The starting design is an antibody Fv modelled against a DUF4242 domain-containing protein from Desulfobulbaceae. Its heavy chain (HC) makes most of the contacts, laying CDR-H3 along a target strand, while the light chain (LC) meets a neighbouring loop. All structures and binding effects described here come from computation, not from experiment.

Target sequence: MAEEKIRFLPYEQAAELVAAIQEEEDIDNPDRHILTVYNHEDRAICWFDFDEVMHDAGITGMSEASRQTVTDYVLHRIPDWVQGK

Starting design: VH: QVQLQESGPGLVKPSETLSLTCTVSGYSISSGNSWGWIRQPPGKGLEWIGSIIRSGRTYYNPSLKTRVTISVDTSKNQFSLKLSSVTAADTAVYYCARLPRHASGPNGGPPRARDIWGQGTMVTVSS VL: QSALTQPPSASGSPGQSVTISCTGTSSDIGGYNYVSWYQQHPGKAPKLMIYEVSGRPSGVPDRFSGSKSGNTASLTVSGLQAEDEADYYCSSLAGGNIYVFGGGTKLTVL

A model of the two together, with the target as the first chain:
């Protein structure tokens, strides 16, 4: 995926910045889903491919039990460049 | 295939309420971040009227906020504009749009910020 | 509502470059990286040409570029073609999820 160095926010900073992680239809391909990350001002700050997150987190399907795993996965991977948004 | 289409009366009398609906097809309105109304008086520039976001919150142009209500009906995949107490100054083409809220992927991947606008509908305020 | 300031017109000959400015304040252009540029041909809805100051949507030619410095954003159209003749509007987030547009610039290709 990344061939360049991406710096991620420390988990605690990401947890304070992020207000919501929402599964949404991809506007460019609505048959696929994305996870859109929102800050406390309801601005979309980044997104993740839904299927890629499921695969990388070792989850076969979204459930209540797996939502915390997804949240932790995403919060460890919030790029530091989102802070200029 | 994602489309927005405005509907509503093209003629409104002064002092009455302008009422428009935007129908979204090919995409869930609940997935969108910001749904807005923009108008353009004949021969003039674009003016943002207001937006409704995924949480249901609304944001309005301060110059219009006392007269504007934007609402969403998720069961019909629609959002609506009401503008009260209209005058001739409210004559314009009215657009509904998915306004871009630019968010890139973690390594700078393409943002999901594709704009989608309706064709626009002319509303004339005249007695 | 305070609008962003654009020149009312701009012009250039085919093949030349033209830059359109959009000046705001520290509360909009200067405070956020949420500047967009829209192209509008007569009778048509606006089309997004630039997002987040300098990003270009798929299908927009790379001769359209955007930048900002301080409270001023710029759209540069290089290699001008006749089809670029249109009205151009900038927009920006202005705090509290408020959006503002510039007054528009009519670009003429001579």
């Amino acid at each position: 995926m990344a061939e360049e160095k991406i710096r991620f926010l420390p988990y605690e900073q990401a947890a304070e910045l992020v207000a919501a992680i929402q599964e949404e239809e991809d506007i460019d391909n609505p048959d696929r889903h994305i996870l859109t990350v929102y800050n406390h001002e309801d601005r979309a700050i980044c997104w993740f491919d839904f299927d890629e997150v499921m695969h990388d987190a070792g989850i076969t399907g979204m459930s209540e039990a797996s939502r915390q795993t997804v949240t932790d996965y995403v919060l460890h991977r919030i790029p530091d460049w989102v802070q200029g948004k | 295939q994602v489309q927005l289409q405005e509907s509503g009366p093209g003629l409104v009398k002064p002092s009455e309420t302008l009422s428009l609906t935007c129908t979204v097809s090919g995409y869930s309105i609940s997935s969108g971040n910001s749904w807005g109304w923009i108008r353009q008086p004949p021969g003039k520039g674009l003016e943002w009227i207001g937006s409704i976001i995924r949480s249901g919150r609304t944001y309005y142009n301060p110059s219009l906020k006392t007269r504007v209500t934007i609402s969403v009906d998720t069961s019909k995949n629609q959002f609506s504009l009401k503008l009260s107490s209209v005058t001739a100054a409210d004559t314009a083409v009215y657009y509904c749009a998915r306004l871009p809220r630019h968010a890139s992927g973690p390594n700078g991947g393409p943002p999901r910020a594709r704009d989608i606008w309706g064709q626009g509908t002319m509303v004339t305020v005249s007695s | 509502q305070s609008a962003l300031t654009q020149p009312p017109s701009a012009s250039g000959s085919p093949g030349q470059s033209v830059t359109i400015s959009c000046t705001g304040t520290s509360s909009d252009i200067g405070g956020y990286n949420y500047v967009s540029w829209y192209q509008q041909h007569p009778g048509k809805a606006p089309k997004l040409m630039i997002y987040e100051v300098s990003g270009r949507p798929s299908g927009v030619p790379d001769r359209f570029s955007g930048s900002k410095s301080g409270n001023t954003a710029s759209l540069t159209v290089s290699g001008l073609q006749a089809e670029d003749e249109a009205d151009y509007y900038c927009s920006s987030l202005a705090g509290g999820n408020i959006y503002v547009f510039g007054g528009g610039t009519k670009l003429t290709v001579l």

Numbering runs sequentially along each chain, not by an antibody scheme. CDR-H3 touches target A44 through F48 and reaches D26 and I27. CDR-H1 lies against target E24 and E25, CDR-H2 meets Y38 and D42, and the LC gathers around R43. The best design so far is called the baseline.

The first design changes HC R to T at position 101 and LC Y to N at position 34. R101 hydrogen-bonds to the backbone of target D42, and Y34 packs against target R43 and K85. The pair is likely a wash. T101 only grazes target A44 while N34 hydrogen-bonds to R43, so losses and gains may cancel.

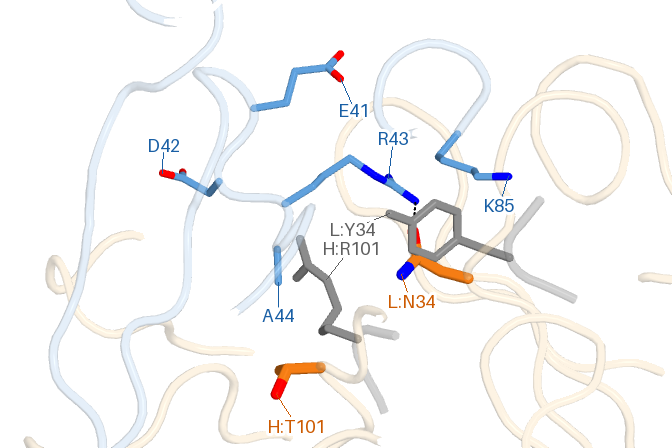
HC R to T at 101 and LC Y to N at 34 near target D42, R43 and K85, with old side chains gray, new ones orange and target residues blue. Here and below, any dashes link polar atoms that lie close in one sampled model; some don't hold up in repeat predictions, and the text doesn't count them.

The next design edits HC G to T at position 108 and R to Y at position 112. G108 brushes target W81, while R112 forms a salt bridge with D26 and rests on I27 and W47. Predicted binding is much weaker. No reliable pose emerges, though losing a positive charge beside an acidic loop is a plausible cause.

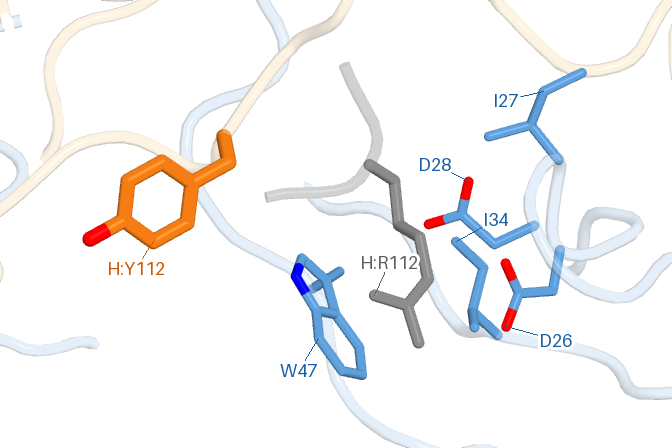
HC R to Y at 112, laid onto the earlier pose, near target D26, I27 and W47.

HC P to K at position 110 comes with LC N to S at position 97. The P110 backbone hydrogen-bonds to target W47, and N97 to the backbone of target E41. Benchmarked against the baseline, this design ranks lower for predicted binding. Its placement is uncertain, so contacts cannot say which edit is responsible.

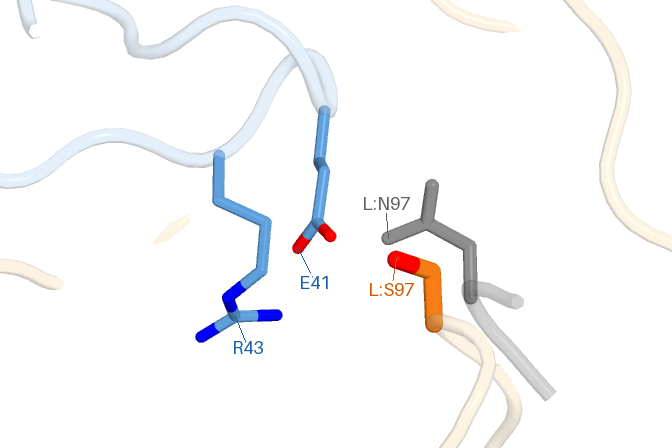
LC N to S at 97 near target E41 and R43.

HC R54 packs on target Y38 and forms a salt bridge with D42. Changing R to P at position 54 is likely a setback. The pose is unreliable, but proline cannot offer arginine's reach and may distort CDR-H2.

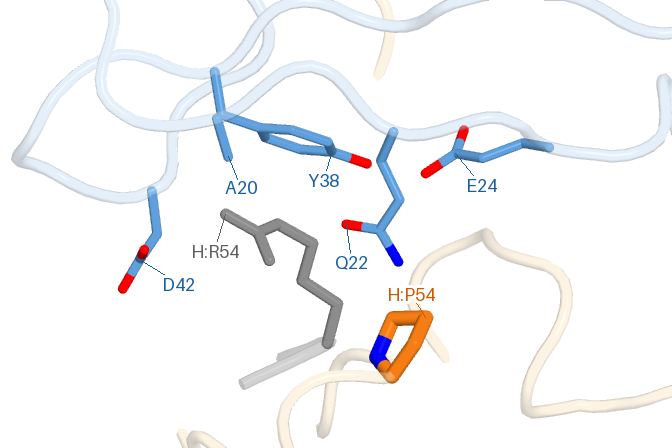
HC R to P at 54 near target Y38 and D42.

Another design takes HC S to P at position 31 and P to E at position 106. S31 sits against target E24 and E25, hydrogen-bonding to the E25 backbone, and P106 rests on target F48. Modelled binding is much weaker, with no dependable pose. Moving prolines could reshape both loops, and glutamate is a poor partner for a phenyl ring.

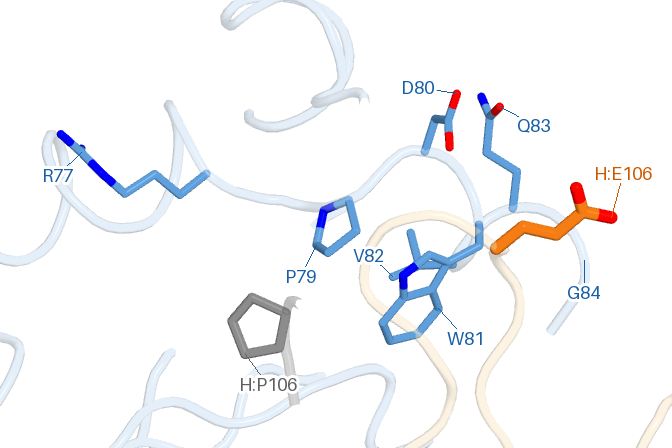
HC P to E at 106, laid onto the earlier pose, near target P79, D80 and W81.

HC R to N at position 101 is paired with HC S to R at position 104. R101 bonds to the target D42 backbone, while S104 pairs backbone to backbone with W47 and touches W81. This design ranks higher for predicted binding and becomes the baseline. R104 keeps both contacts, N101 just reaches target A44, and the LC G96 backbone gains a hydrogen bond to target R43. Arginine may cover W81 better, but neither edit can be credited alone.

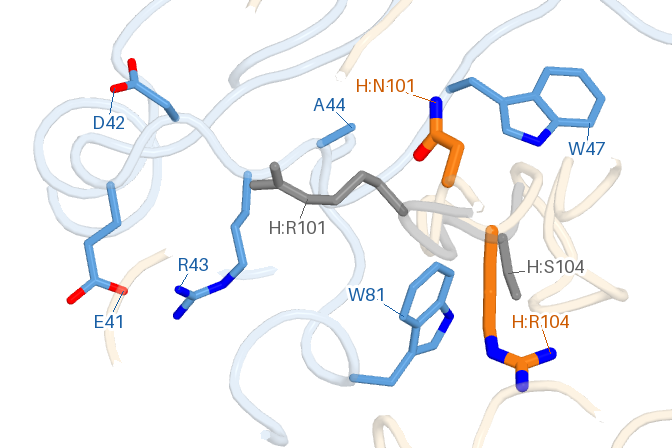
HC R to N at 101 and S to R at 104 near target D42, A44, W47 and W81.

HC R to Y at position 104, replacing the residue against target W47 and W81, is likely neutral. Tyrosine preserves the backbone bond and the packing, which suggests that positive charge is unnecessary here.

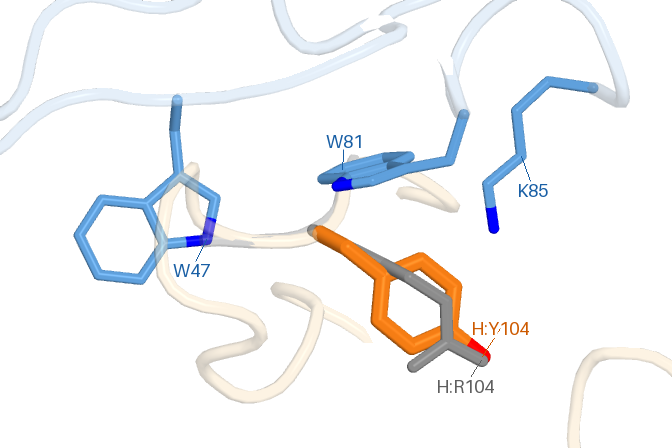
HC R to Y at 104 near target W47, W81 and K85.

Next come HC S to R at position 28 and A to V at position 103. The S28 backbone bonds to target E25, and A103 lies on target A44, I45 and C46. Binding is expected to weaken. Both new residues keep these contacts and add to them, but HC R104 leaves target W81 and HC R112 loses a salt bridge to target D28. The added bulk may shift the loops.

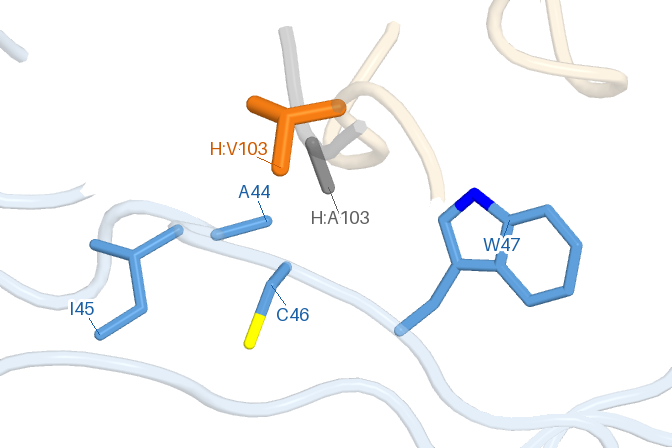
HC A to V at 103 near target A44, I45, C46 and W47.

HC S to K at position 31 accompanies HC N to I at position 33, replacing residues that touch target E24 and E25, and Y38, respectively. The design falls below the baseline in predicted binding. I33 packs on both E24 and Y38, but the hydrogen bonds from HC positions 28 and 31 to E25 disappear. Those bonds may matter more than a positive charge near the glutamates.

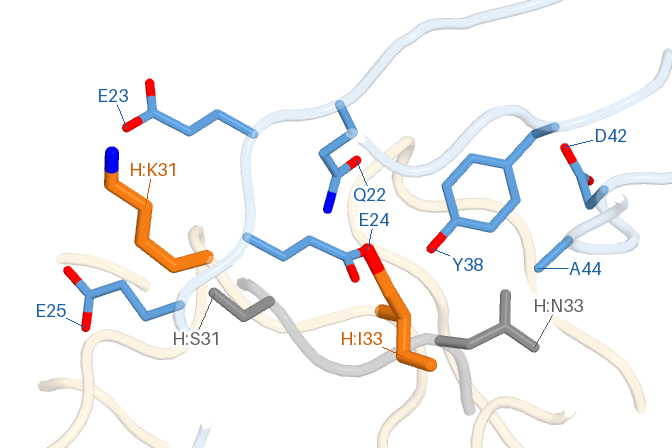
HC S to K at 31 and N to I at 33 near target E24, E25 and Y38.

HC R112 now forms salt bridges with target D26 and D28 and packs on W47. R to K at position 112 is likely an improvement, and it is carried forward. Lysine retains both bridges and adds packing on target I27 and I34. Its slimmer tip probably fits better where acidic and hydrophobic residues meet.

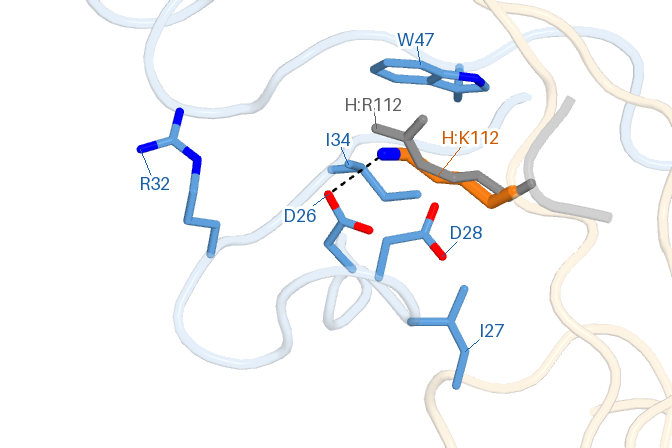
HC R to K at 112 near target D26, I27, D28, I34 and W47.

The following design edits HC R to H at position 54 and G to H at position 105. In this baseline R54 hydrogen-bonds to target Q22, and G105 scarcely meets target W47 and W81. Predicted binding is much stronger, and both edits enter the baseline. H54 packs on Q22 and Y38, H105 packs on W47, and the HC P106 backbone gains a hydrogen bond to W81. Each ring plausibly suits its aromatic neighbour, though their contributions cannot be separated.

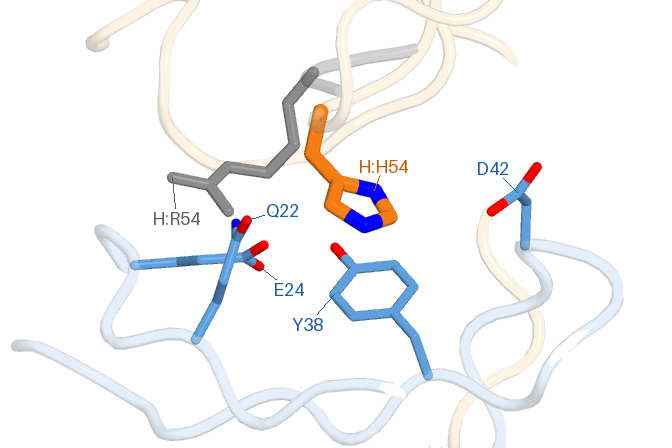
HC R to H at 54 near target Q22, E24 and Y38.

HC A113 has no consistent contact with the target. With A to P at position 113, the design ranks lower for predicted binding. Proline makes no lasting contact either, so the interface offers little explanation. It may constrain the backbone beside HC K112.

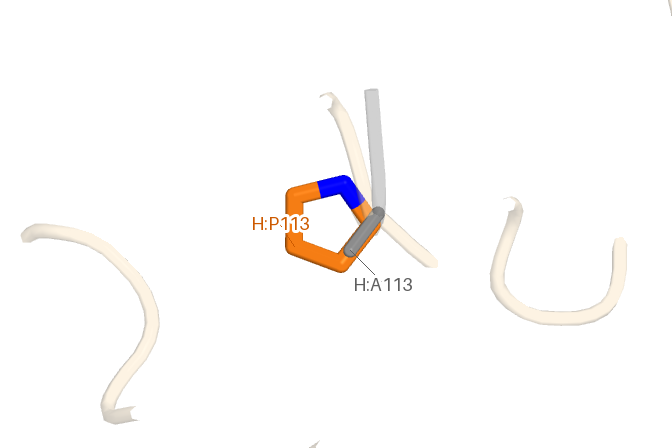
HC A to P at 113, with no target residue close enough to draw.

HC A to P at position 113 returns with LC Y to M at position 34, where tyrosine packs on target R43. The combination is likely a setback. P113 now touches target I27, but HC K112 loses that contact, and M34 hardly reaches R43. Since the proline alone fares similarly, methionine cannot clearly be blamed.

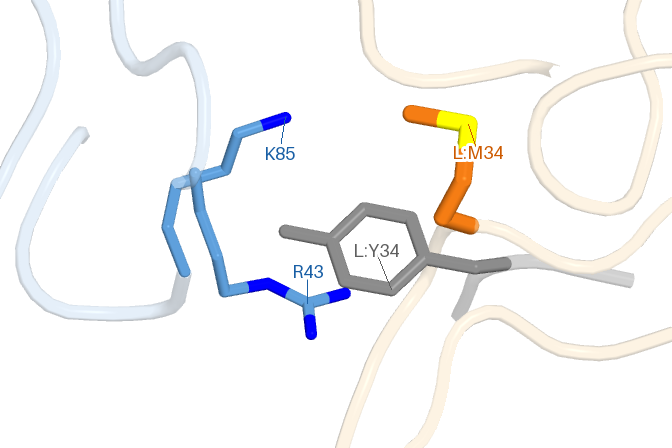
LC Y to M at 34 near target R43 and K85.

HC A to P at position 113 is then joined by HC S to L at position 31, where serine touches target E24 and bonds to the E25 backbone. Computed binding is much weaker. L31 packs on both glutamates and bonds to E25 through its own backbone, while HC K112 loses target I27 and D28. The drop exceeds that of the proline alone, suggesting that leucine suits this acidic strand poorly.

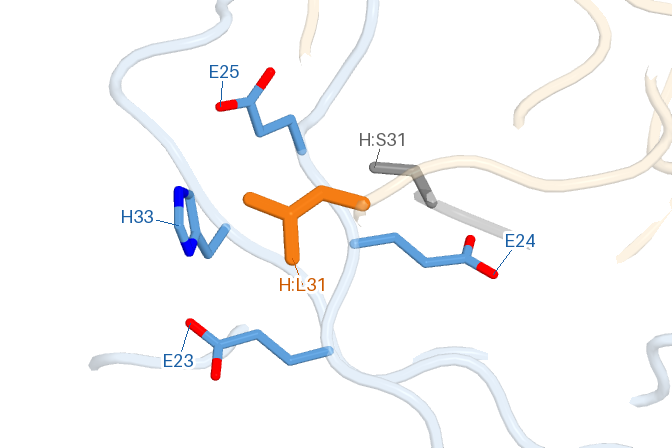
HC S to L at 31 near target E23, E24 and E25.

HC R57 packs on target D42 and forms a salt bridge with it. After R to H at position 57, the design ranks level with the baseline for predicted binding. Histidine keeps the packing and supplies a hydrogen bond, apparently an adequate substitute.

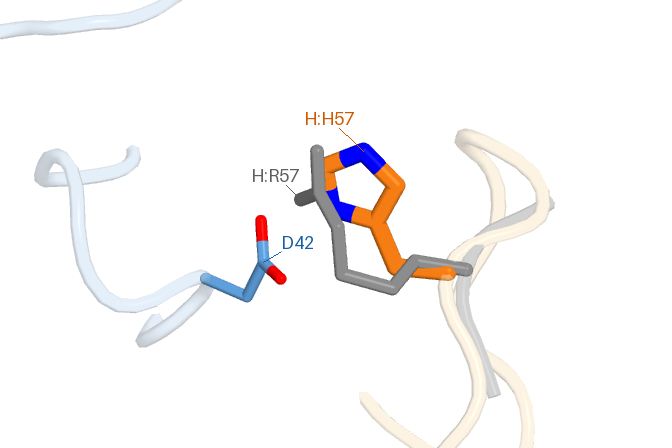
HC R to H at 57 beside target D42.

HC K112 bridges target D26 and D28 and packs on I27 and W47. Reverting K to R at position 112 is likely a step back. The salt bridges survive, but arginine loses I27 and brings its charge near target R32. Poorer packing and repulsion could both contribute.

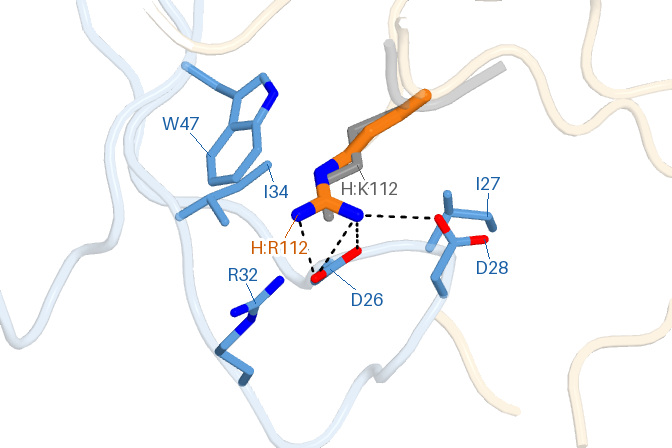
HC K to R at 112 near target D26, I27, D28 and R32.

HC A to F at position 103 comes with LC G to Q at position 95. A103 lies along target A44 to C46, and G95 skims target R43. Predicted binding is about the same. F103 extends its packing to target T36 and W47, while Q95 remains peripheral. HC R57 and Y59 stop packing on target D42, perhaps offsetting the gain.

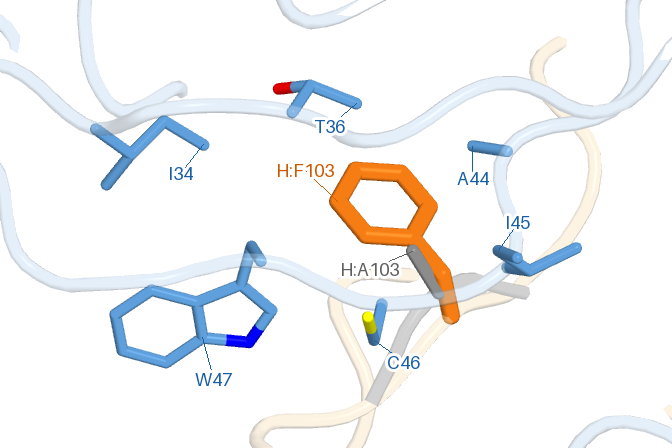
HC A to F at 103 near target T36, A44, I45, C46 and W47.

HC S to Y at position 28 is combined with HC N to W at position 101. The S28 backbone bonds to target E25, and N101 lightly touches target A44. The design ranks far below the baseline for predicted binding. Y28 keeps its bond and packs on E25, W101 packs on A44, and HC Y59 stops packing on target D42. These contacts do not explain so large a drop.

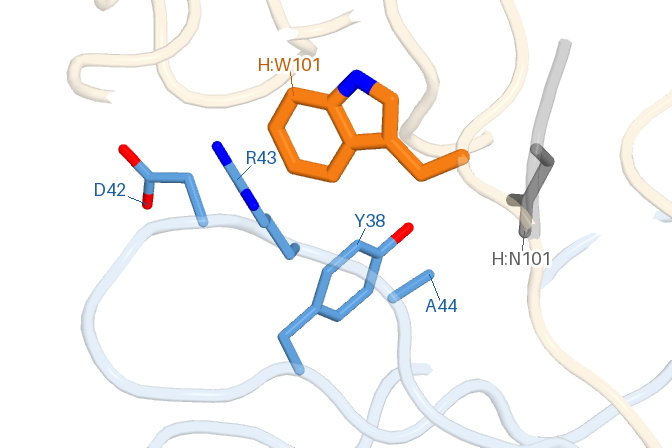
HC N to W at 101 near target Y38, D42, R43 and A44.

The best design overall carries HC H54, N101, R104, H105 and K112 with an unchanged LC. Its interface is confidently modelled, and its predicted binding is far stronger than at the start.

Final design: VH: QVQLQESGPGLVKPSETLSLTCTVSGYSISSGNSWGWIRQPPGKGLEWIGSIIHSGRTYYNPSLKTRVTISVDTSKNQFSLKLSSVTAADTAVYYCARLPNHARHPNGGPPKARDIWGQGTMVTVSS VL: QSALTQPPSASGSPGQSVTISCTGTSSDIGGYNYVSWYQQHPGKAPKLMIYEVSGRPSGVPDRFSGSKSGNTASLTVSGLQAEDEADYYCSSLAGGNIYVFGGGTKLTVL

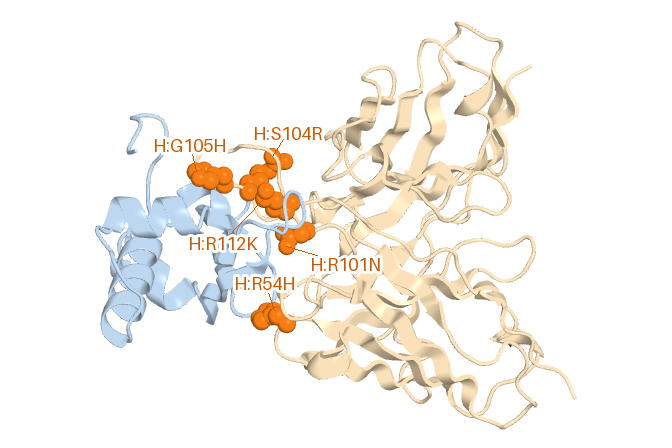
The whole final complex, with the target pale blue, the binder pale orange and side chains that differ from the start as orange spheres.

The predictions favor a CDR-H3 that follows the target strand to W47 and covers F48 and W81. HC position 104 supplies a backbone bond and accepts arginine or tyrosine. At HC position 112, lysine is preferred to arginine for pairing with target D26 and D28 while packing on I27. Histidines at HC positions 54 and 105 are favored as a pair, against target Y38 and W47. Target D42 accepts arginine or histidine at HC position 57, and the LC supplies packing and hydrogen bonds around target R43.

The predictions also favor keeping small serines at HC positions 28 and 31 beside target E25, although their replacements all come with other edits. They disfavor proline at HC positions 54 and 113, and give no support to bulk added merely for more contact.